The target is a secreted protein from Streptomyces.

Target sequence: MNRPVLALATTIALASALHIAQRRQQHRQSLELAVHQAHGRMLEVATTHPDLDPIWVRNHPDHVKDDESGPLLMCQWWLEFWRTGLNLRVFTPAILRQNARNFMQDPTALKAWALTRHGRALQSRGRWDRLHVALLDAAFEEAGGPSQYPELELAPASAL

Starting minibinder: SDKRKALLELSEKAMNLWINFAKTITSDDFDAEELEKDIEEKEKEVDEEIKSFKNDPEFREKGDWFEQQFDALFKIMKKILSLIKS

Here is the predicted structure of the unmutated complex.
């Protein structure tokens, strides 16, 4: 099993479960159940779909090389970490804006956002997810991201 | 440079700390007191590692940035652990 795929799947599942539990007033038993369910879903994904790539790799196979997948998955982990921290109010919008601007200075990070920004916008749930996307998009545009990856700005069905 | 490679390793360390934390709290038999102690120990180790970057003028900004990220990471872990314990 690929460690970067496991790390991303674990992070996404756990972050989602914690978000749901927090919305339900953070009842301790509800949080423990959500964490256990996220762990079970992670194990199910890892054992039943061993070749499962992260959604951004699966959606854009022609744009990701084998030696890029590890670094790109690391960038996806950072994006999920910041999204989780914003939802938990550990990050302020100002700090997230600063993080986003710093993130986009790395060409790998710029590509990671380009690969996933439209999917993340469609999957946004609530104002903190929308703010996360908006701040990352603003930094992406400031860094010239749309002009560097015009192919990824098209509808998914038009990749080749 | 060796310090540029070490910066990439800090990024991996953050991800690995998170993975290990998530695995621990989803196990049936974890000890919350022991985990809290381990988190504090890891926090001290990270603080010392980051100091070397902050003391080098070339890497001070990156050191400050990682310090902020790790502070947030540990704060999230402690917040989750507090919710589990209560």
């Amino acid at each position: 099993m690929n460690r970067p795929v496991l790390a991303l799947a674990t992070t996404i599942a756990l972050a989602s479960a914690l978000h749901i539990a927090q919305r339900r007033q953070q009842h301790r038993q509800s949080l423990e159940l959500a964490v256990h369910q996220a762990h079970g879903r992670m194990l199910e994904v890892a054992t039943t779909h061993p070749d499962l790539d992260p959604i951004w790799v699966r959606n854009h196979p022609d744009h990701v090389k084998d030696d890029e997948s590890g670094p790109l998955l690391m960038c996806q982990w950072w994006l999920e970490f910041w999204r989780t921290g914003l939802n938990l109010r550990v990050f302020t919008p100002a700090i997230l804006r600063q993080n986003a601007r710093n993130f986009m200075q790395d060409p790998t990070a710029l590509k990671a956002w380009a690969l996933t920004r439209h999917g993340r916008a469609l999957q946004s749930r609530g104002r903190w997810d929308r703010l996360h996307v908006a701040l990352l998009d603003a930094a992406f545009e400031e860094a010239g991201g749309p002009s560097q990856y015009p192919e990824l700005e098209l509808a998914p069905a038009s990749a080749l | 440079s060796d310090k540029r490679k070490a910066l990439l390793e800090l990024s991996e360390k953050a991800m690995n700390l998170w993975i290990n934390f998530a695995k621990t709290i989803t196990s049936d038999d974890f000890d919350a007191e022991e985990l809290e102690k381990d988190i504090e120990e890891k926090e001290k180790e990270v603080d010392e590692e980051i100091k070397s970057f902050k003391n080098d003028p070339e890497f001070r900004e990156k050191g400050d940035w990682f310090e902020q990220q790790f502070d947030a990471l540990f704060k999230i872990m402690k917040k989750i652990l507090s919710l589990i314990k209560s």

All structures here are computer models, and the effects on binding are predicted from them rather than measured.

## Mutant 1: Thr26Ala

With Thr26Ala, the binder may well bind more avidly than the starting design, according to the prediction. Threonine in the binder's first helix packs against target His39. Alanine keeps that contact and adds a backbone hydrogen bond, perhaps because its smaller side chain allows a closer approach. This mutant becomes the reference, the design that the next mutations build on.

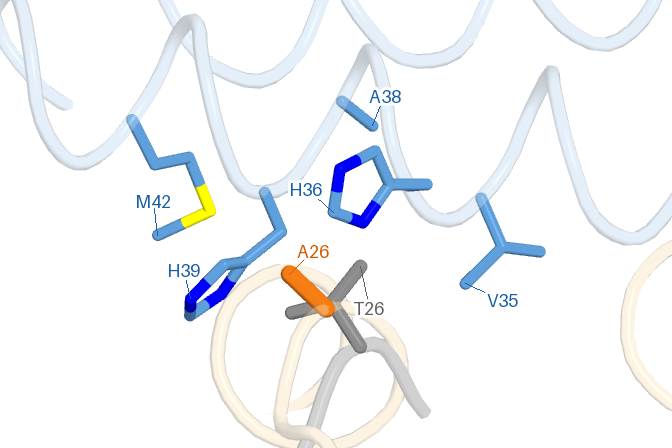
Thr26Ala near target His39, with the old side chain gray, the new one orange and target residues blue. These views use one predicted model apiece and draw its polar contacts as dashes; the text follows the consensus of the predictions, so the two can differ.

## Mutant 2: Asn16Asp + Trp65Thr

The sequence containing Asn16Asp + Trp65Thr is predicted to bind far more loosely, and is dropped. Binder Asn16 only grazes target Arg3, whereas Trp65, in the third helix, packs against target Trp78 and Trp82 and hydrogen-bonds to Asn99. Losing that large ring is the likelier problem, but the mutant has no reliable pose to inspect.

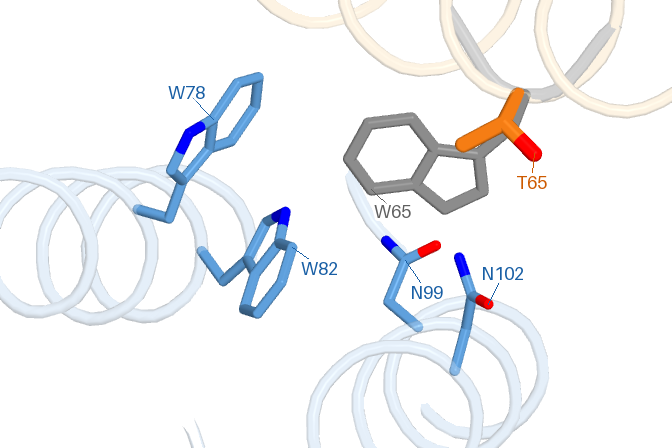
Trp65Thr, overlaid on the earlier pose, with target Trp78, Trp82 and Asn99.

## Mutant 3: Trp18Met

The thing to know about Trp18Met is that it weakens the predicted interaction. The binder's tryptophan hydrogen-bonds to target Thr11 and packs against Thr11, Leu14 and Trp77. Methionine, slimmer and lacking the ring NH, keeps only Leu14. The binder shifts, gaining some contacts but losing others, including the hydrogen bond from its Ser11 to target Trp78. The reference stands.

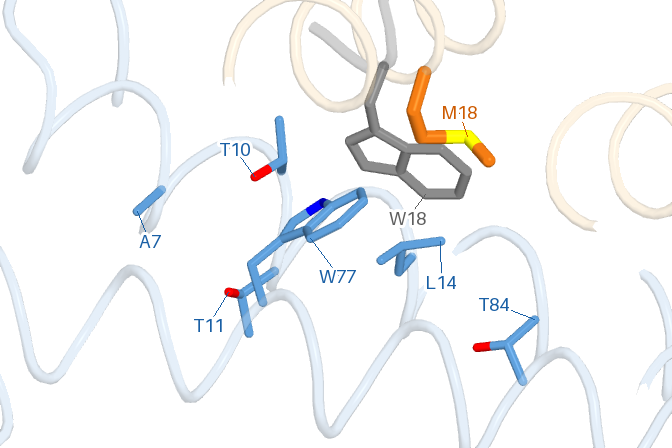
Trp18Met among target Thr11, Leu14 and Trp77.

## Mutant 4: Gln68Glu + Gln69Ser

With Gln68Glu + Gln69Ser in place, the binder is predicted to fall far short of the reference, and no convincing pose emerges. Binder Gln68 is peripheral, but Gln69 lies against target Trp78 and hydrogen-bonds to Trp82 and Asn99. Serine is probably too short to bridge them, though the added charge at 68 could also matter. Both glutamines stay.

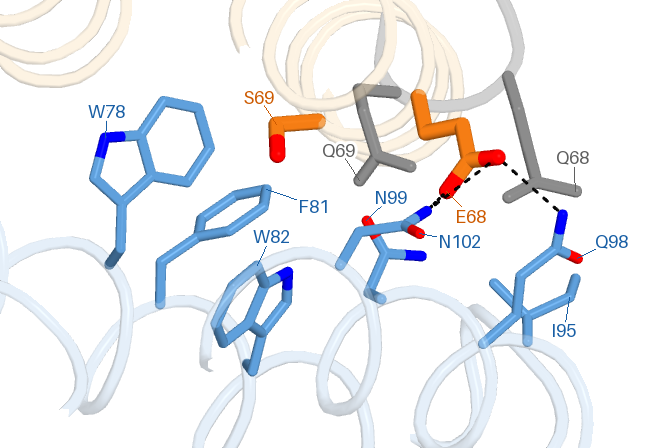
Gln68Glu and Gln69Ser near target Trp78, Trp82, Ile95 and Asn99.

## Mutant 5: Trp18Met + Ala22Leu

With Trp18Met + Ala22Leu, the binder's modelled hold tightens. The pose shifts, and binder Met18 now reaches target Thr10, Leu14 and Trp77. Binder position 22 trades Thr10 and Leu14 for target Ala13. Since Trp18Met alone is unfavorable, leucine makes the difference here, possibly by restoring hydrophobic bulk one turn along the helix. The pair becomes the reference.

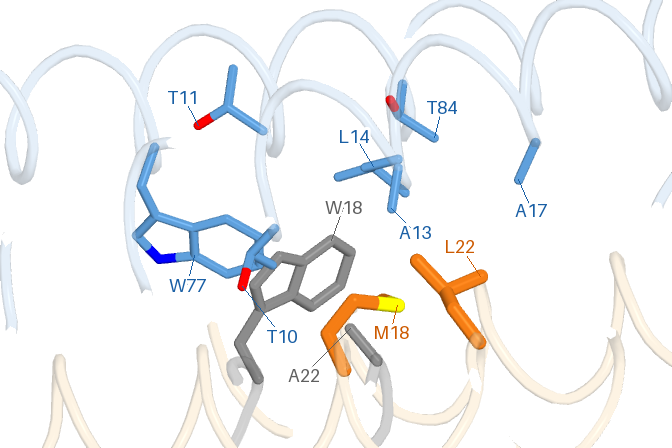
Trp18Met and Ala22Leu beside target Thr10, Ala13, Leu14 and Trp77.

## Mutant 6: Glu12Asp + Phe66Val

With Glu12Asp + Phe66Val, the binder is expected to bind much less avidly. In the reference, binder Glu12 forms a salt bridge with target Arg3, and Phe66 packs against target Trp78. Both replacements are shorter and might fall out of reach, but without a trustworthy pose the blame cannot be divided. Neither is kept.

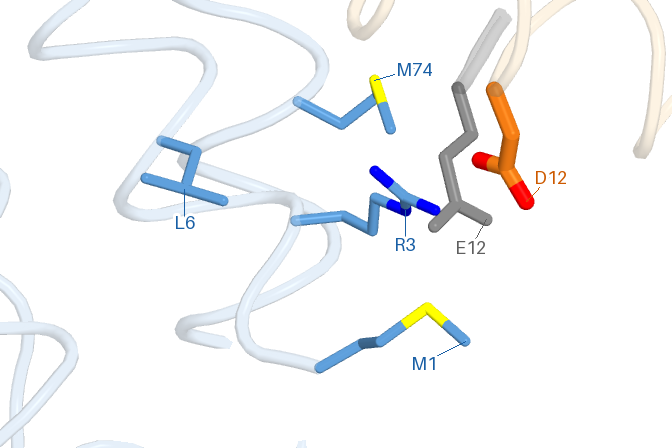
Glu12Asp near target Arg3.

## Mutant 7: Met15Lys + Asp71Thr + Ile80Met

The sequence containing Met15Lys + Asp71Thr + Ile80Met binds more tightly in the prediction and becomes the reference. Binder Lys15 retains methionine's packing on target Met74 and Trp77, plausibly through its hydrocarbon stem, but loses Leu6 and Ala7. Binder Met80 rests against target Val35 and Leu88, where isoleucine made only glancing contacts. Position 71 has no steady contact either way.

The pose also moves. Binder Met18 and Leu22 leave target Thr10, Ala13 and Leu14, settling against Met42 and, for Leu22, His39, while binder Ile19 finds target Ala46. No single mutation can claim the credit.

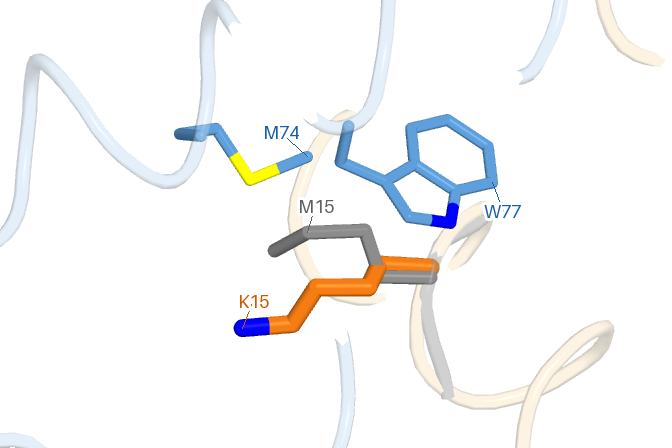
Met15Lys against target Met74 and Trp77, with the old binder overlaid on the new pose.

## Mutant 8: Ile25Leu + Asp56Asn

Ile25Leu + Asp56Asn leaves the predicted interaction about where it was. Binder Ile25 merely brushes target His39, and leucine makes no lasting contact. Position 56, in a binder loop, has no steady target partner as either residue. The reference is unchanged.

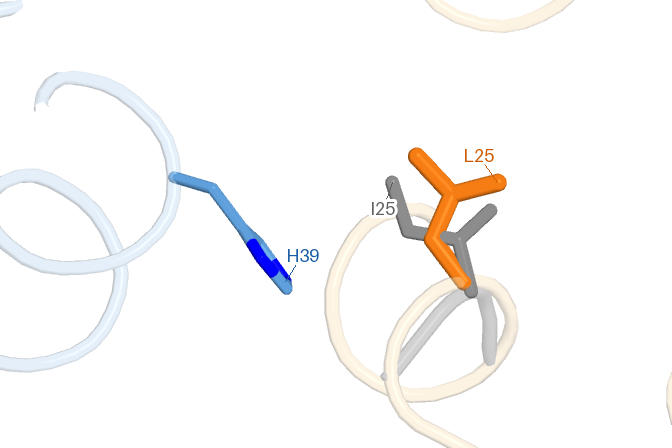
Ile25Leu near target His39.

## Mutant 9: Leu17Tyr + Leu83Ile

With Leu17Tyr + Leu83Ile in place, the binder appears to match the reference in modelled affinity. Neither residue at binder position 17 engages the target consistently. Binder Ile83 keeps leucine's contact with target Leu31 and adds Glu32 and Val35, yet the extra packing brings no clear gain. The pair is set aside.

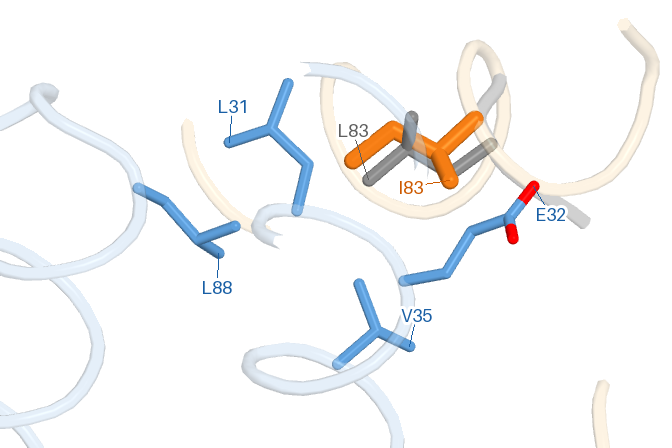
Leu83Ile beside target Leu31, Glu32 and Val35.

## Mutant 10: Lys75Ala + Lys78Arg + Leu83Ile

With Lys75Ala + Lys78Arg + Leu83Ile, the computed hold is essentially unchanged. Binder Ala75 touches target Val90 as lysine does, position 78 remains without a steady partner, and Ile83 again reaches target Leu31, Glu32 and Val35. None is carried forward.

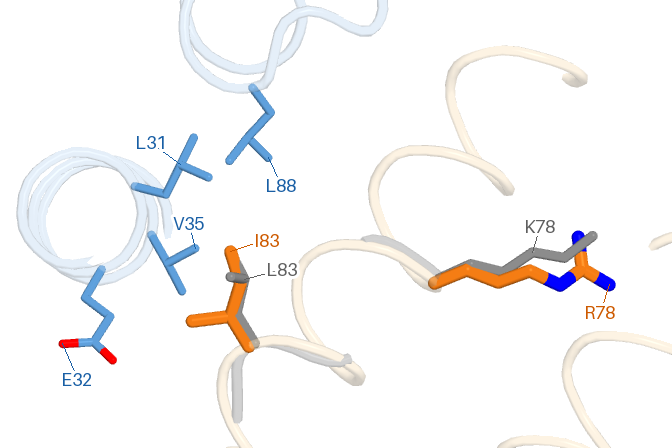
Leu83Ile and Lys78Arg, shown with target Leu31, Glu32, Val35 and Leu88.

## Mutant 11: Lys75Ala

With Lys75Ala alone, the binder is expected to bind much as before. Packing against target Val90 survives, which suggests that lysine's long chain and charge add little here. The reference keeps Lys75.

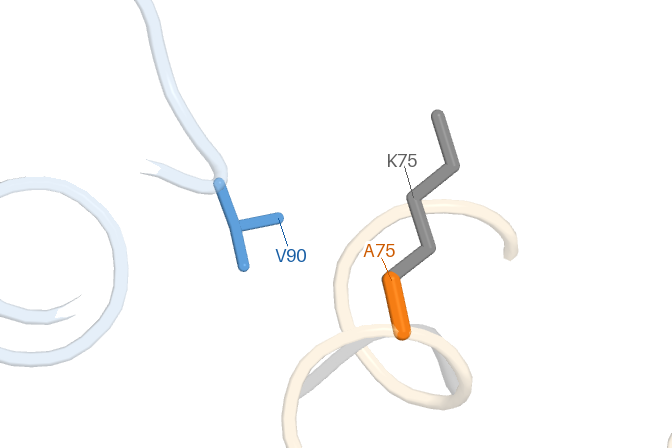
Lys75Ala next to target Val90.

## Mutant 12: Glu12Met + Ile19Val + Leu22Pro

The sequence containing Glu12Met + Ile19Val + Leu22Pro is predicted to bind far more loosely, and is discarded. In a different pose, binder position 12 loses its faint contact with target Met74, and position 19 moves from target Ala46 to Met42. Binder Pro22 loses leucine's packing on target His39 and Met42, along with the backbone hydrogen bond to His39. Proline disrupts helices, making it the leading suspect, though it is not tested alone.

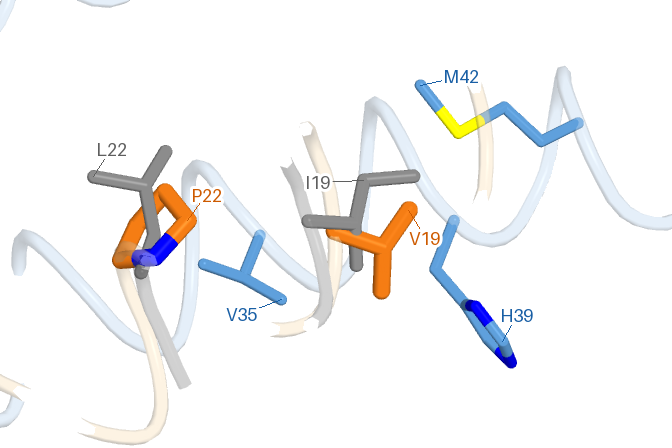
Ile19Val and Leu22Pro near target His39 and Met42, with the old binder overlaid on the new pose.

## Mutant 13: Phe66Met + Leu73Phe

Phe66Met + Leu73Phe sharply weakens the predicted interaction, leaving no dependable pose. In the reference, binder Phe66 meets target Trp78 and Leu73 meets target Phe81. Methionine gives up an aromatic face, while phenylalanine may crowd a site that suits leucine. Both are rejected.

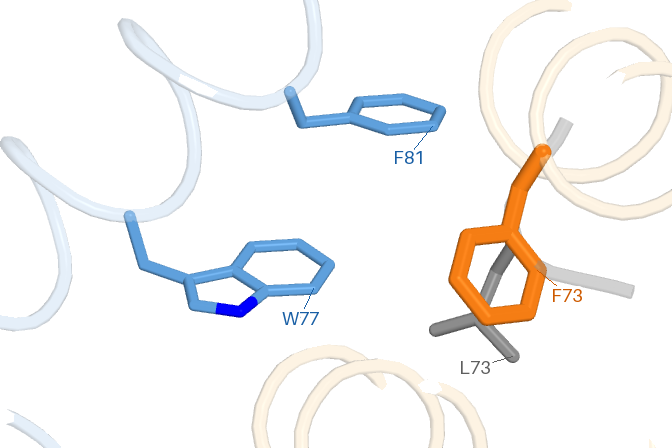
Leu73Phe beside target Trp77 and Phe81.

## Mutant 14: Ile25Leu

With Ile25Leu alone, the binder is predicted to roughly match the reference. Its light touch on target His39 disappears again, apparently at no cost. Ile25 stays.

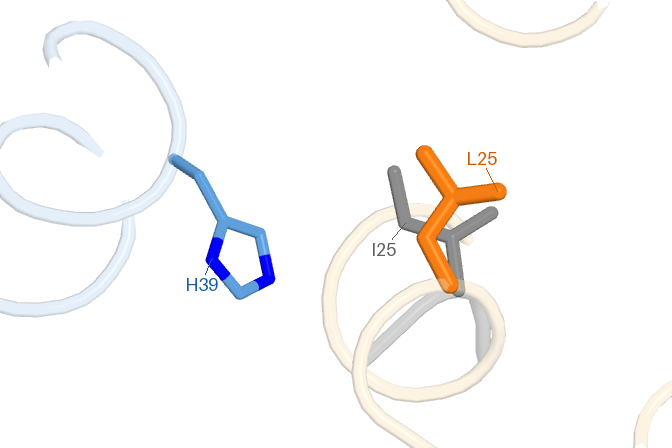
Ile25Leu with target His39.

## Mutant 15: Leu22Tyr + Ala26Asn + Leu73Phe

With Leu22Tyr + Ala26Asn + Leu73Phe, the modelled hold loosens drastically, and the mutant is dropped. All three binder residues grow: positions 22 and 26 near target His39, and 73 against target Phe81. Crowding is plausible, but there is no reliable pose to confirm it. Leu73Phe features in two large losses, which is suggestive without isolating it.

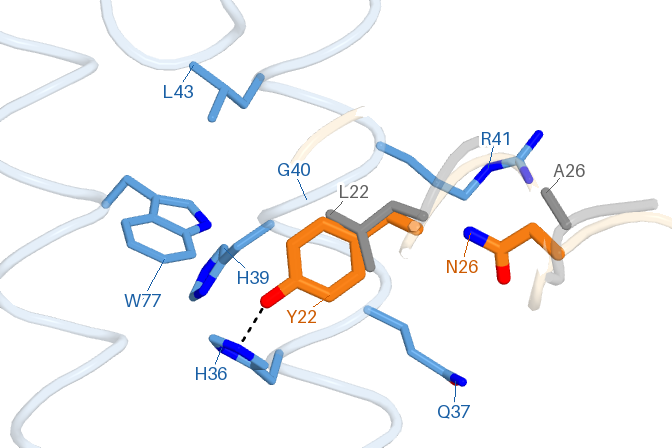
Leu22Tyr and Ala26Asn near target His39 and Leu43.

## What this target wants

The best design is mutant 7, carrying Met15Lys + Trp18Met + Ala22Leu + Thr26Ala + Asp71Thr + Ile80Met. It has a confidently modelled interface and is predicted to bind far better than the start.

Final sequence: SDKRKALLELSEKAKNLMINFLKTIASDDFDAEELEKDIEEKEKEVDEEIKSFKNDPEFREKGDWFEQQFTALFKIMKKMLSLIKS

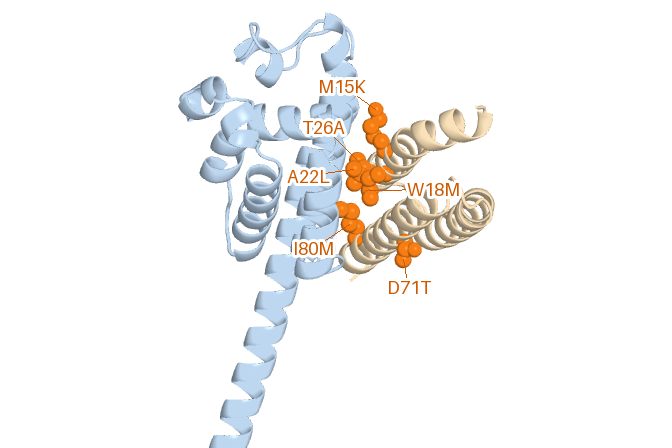
The final complex, with the target pale blue, the binder pale orange and side chains that differ from the start as orange spheres.

The predictions favor two binder helices covering a largely hydrophobic, aromatic surface. On the third helix, they favor aromatic Trp65 and Phe66 against target Trp78, with Gln69's long amide reaching target Trp82 and Asn99. Aliphatic Leu73, Ile76, Met80 and Leu83 extend the packing across target Phe81, Val90, Leu88, Val35 and Leu31, while binder Lys79 hydrogen-bonds to the backbone of target Leu88.

On the first helix, the favored arrangement has Ser11 hydrogen-bonding to target Trp78, and Lys15 and Met18 laying flexible chains against target Trp77. Met18 is favored with Leu22 beside it, packing on target His39 and Met42, and a small residue suits binder position 26.

Binder positions 17, 25, 56, 75, 78 and 83 tolerate the substitutions tried. The predictions argue against shrinking binder residues 65, 66 or 69, enlarging 73, or placing proline or tyrosine at 22, though each warning comes from mutants carrying several changes.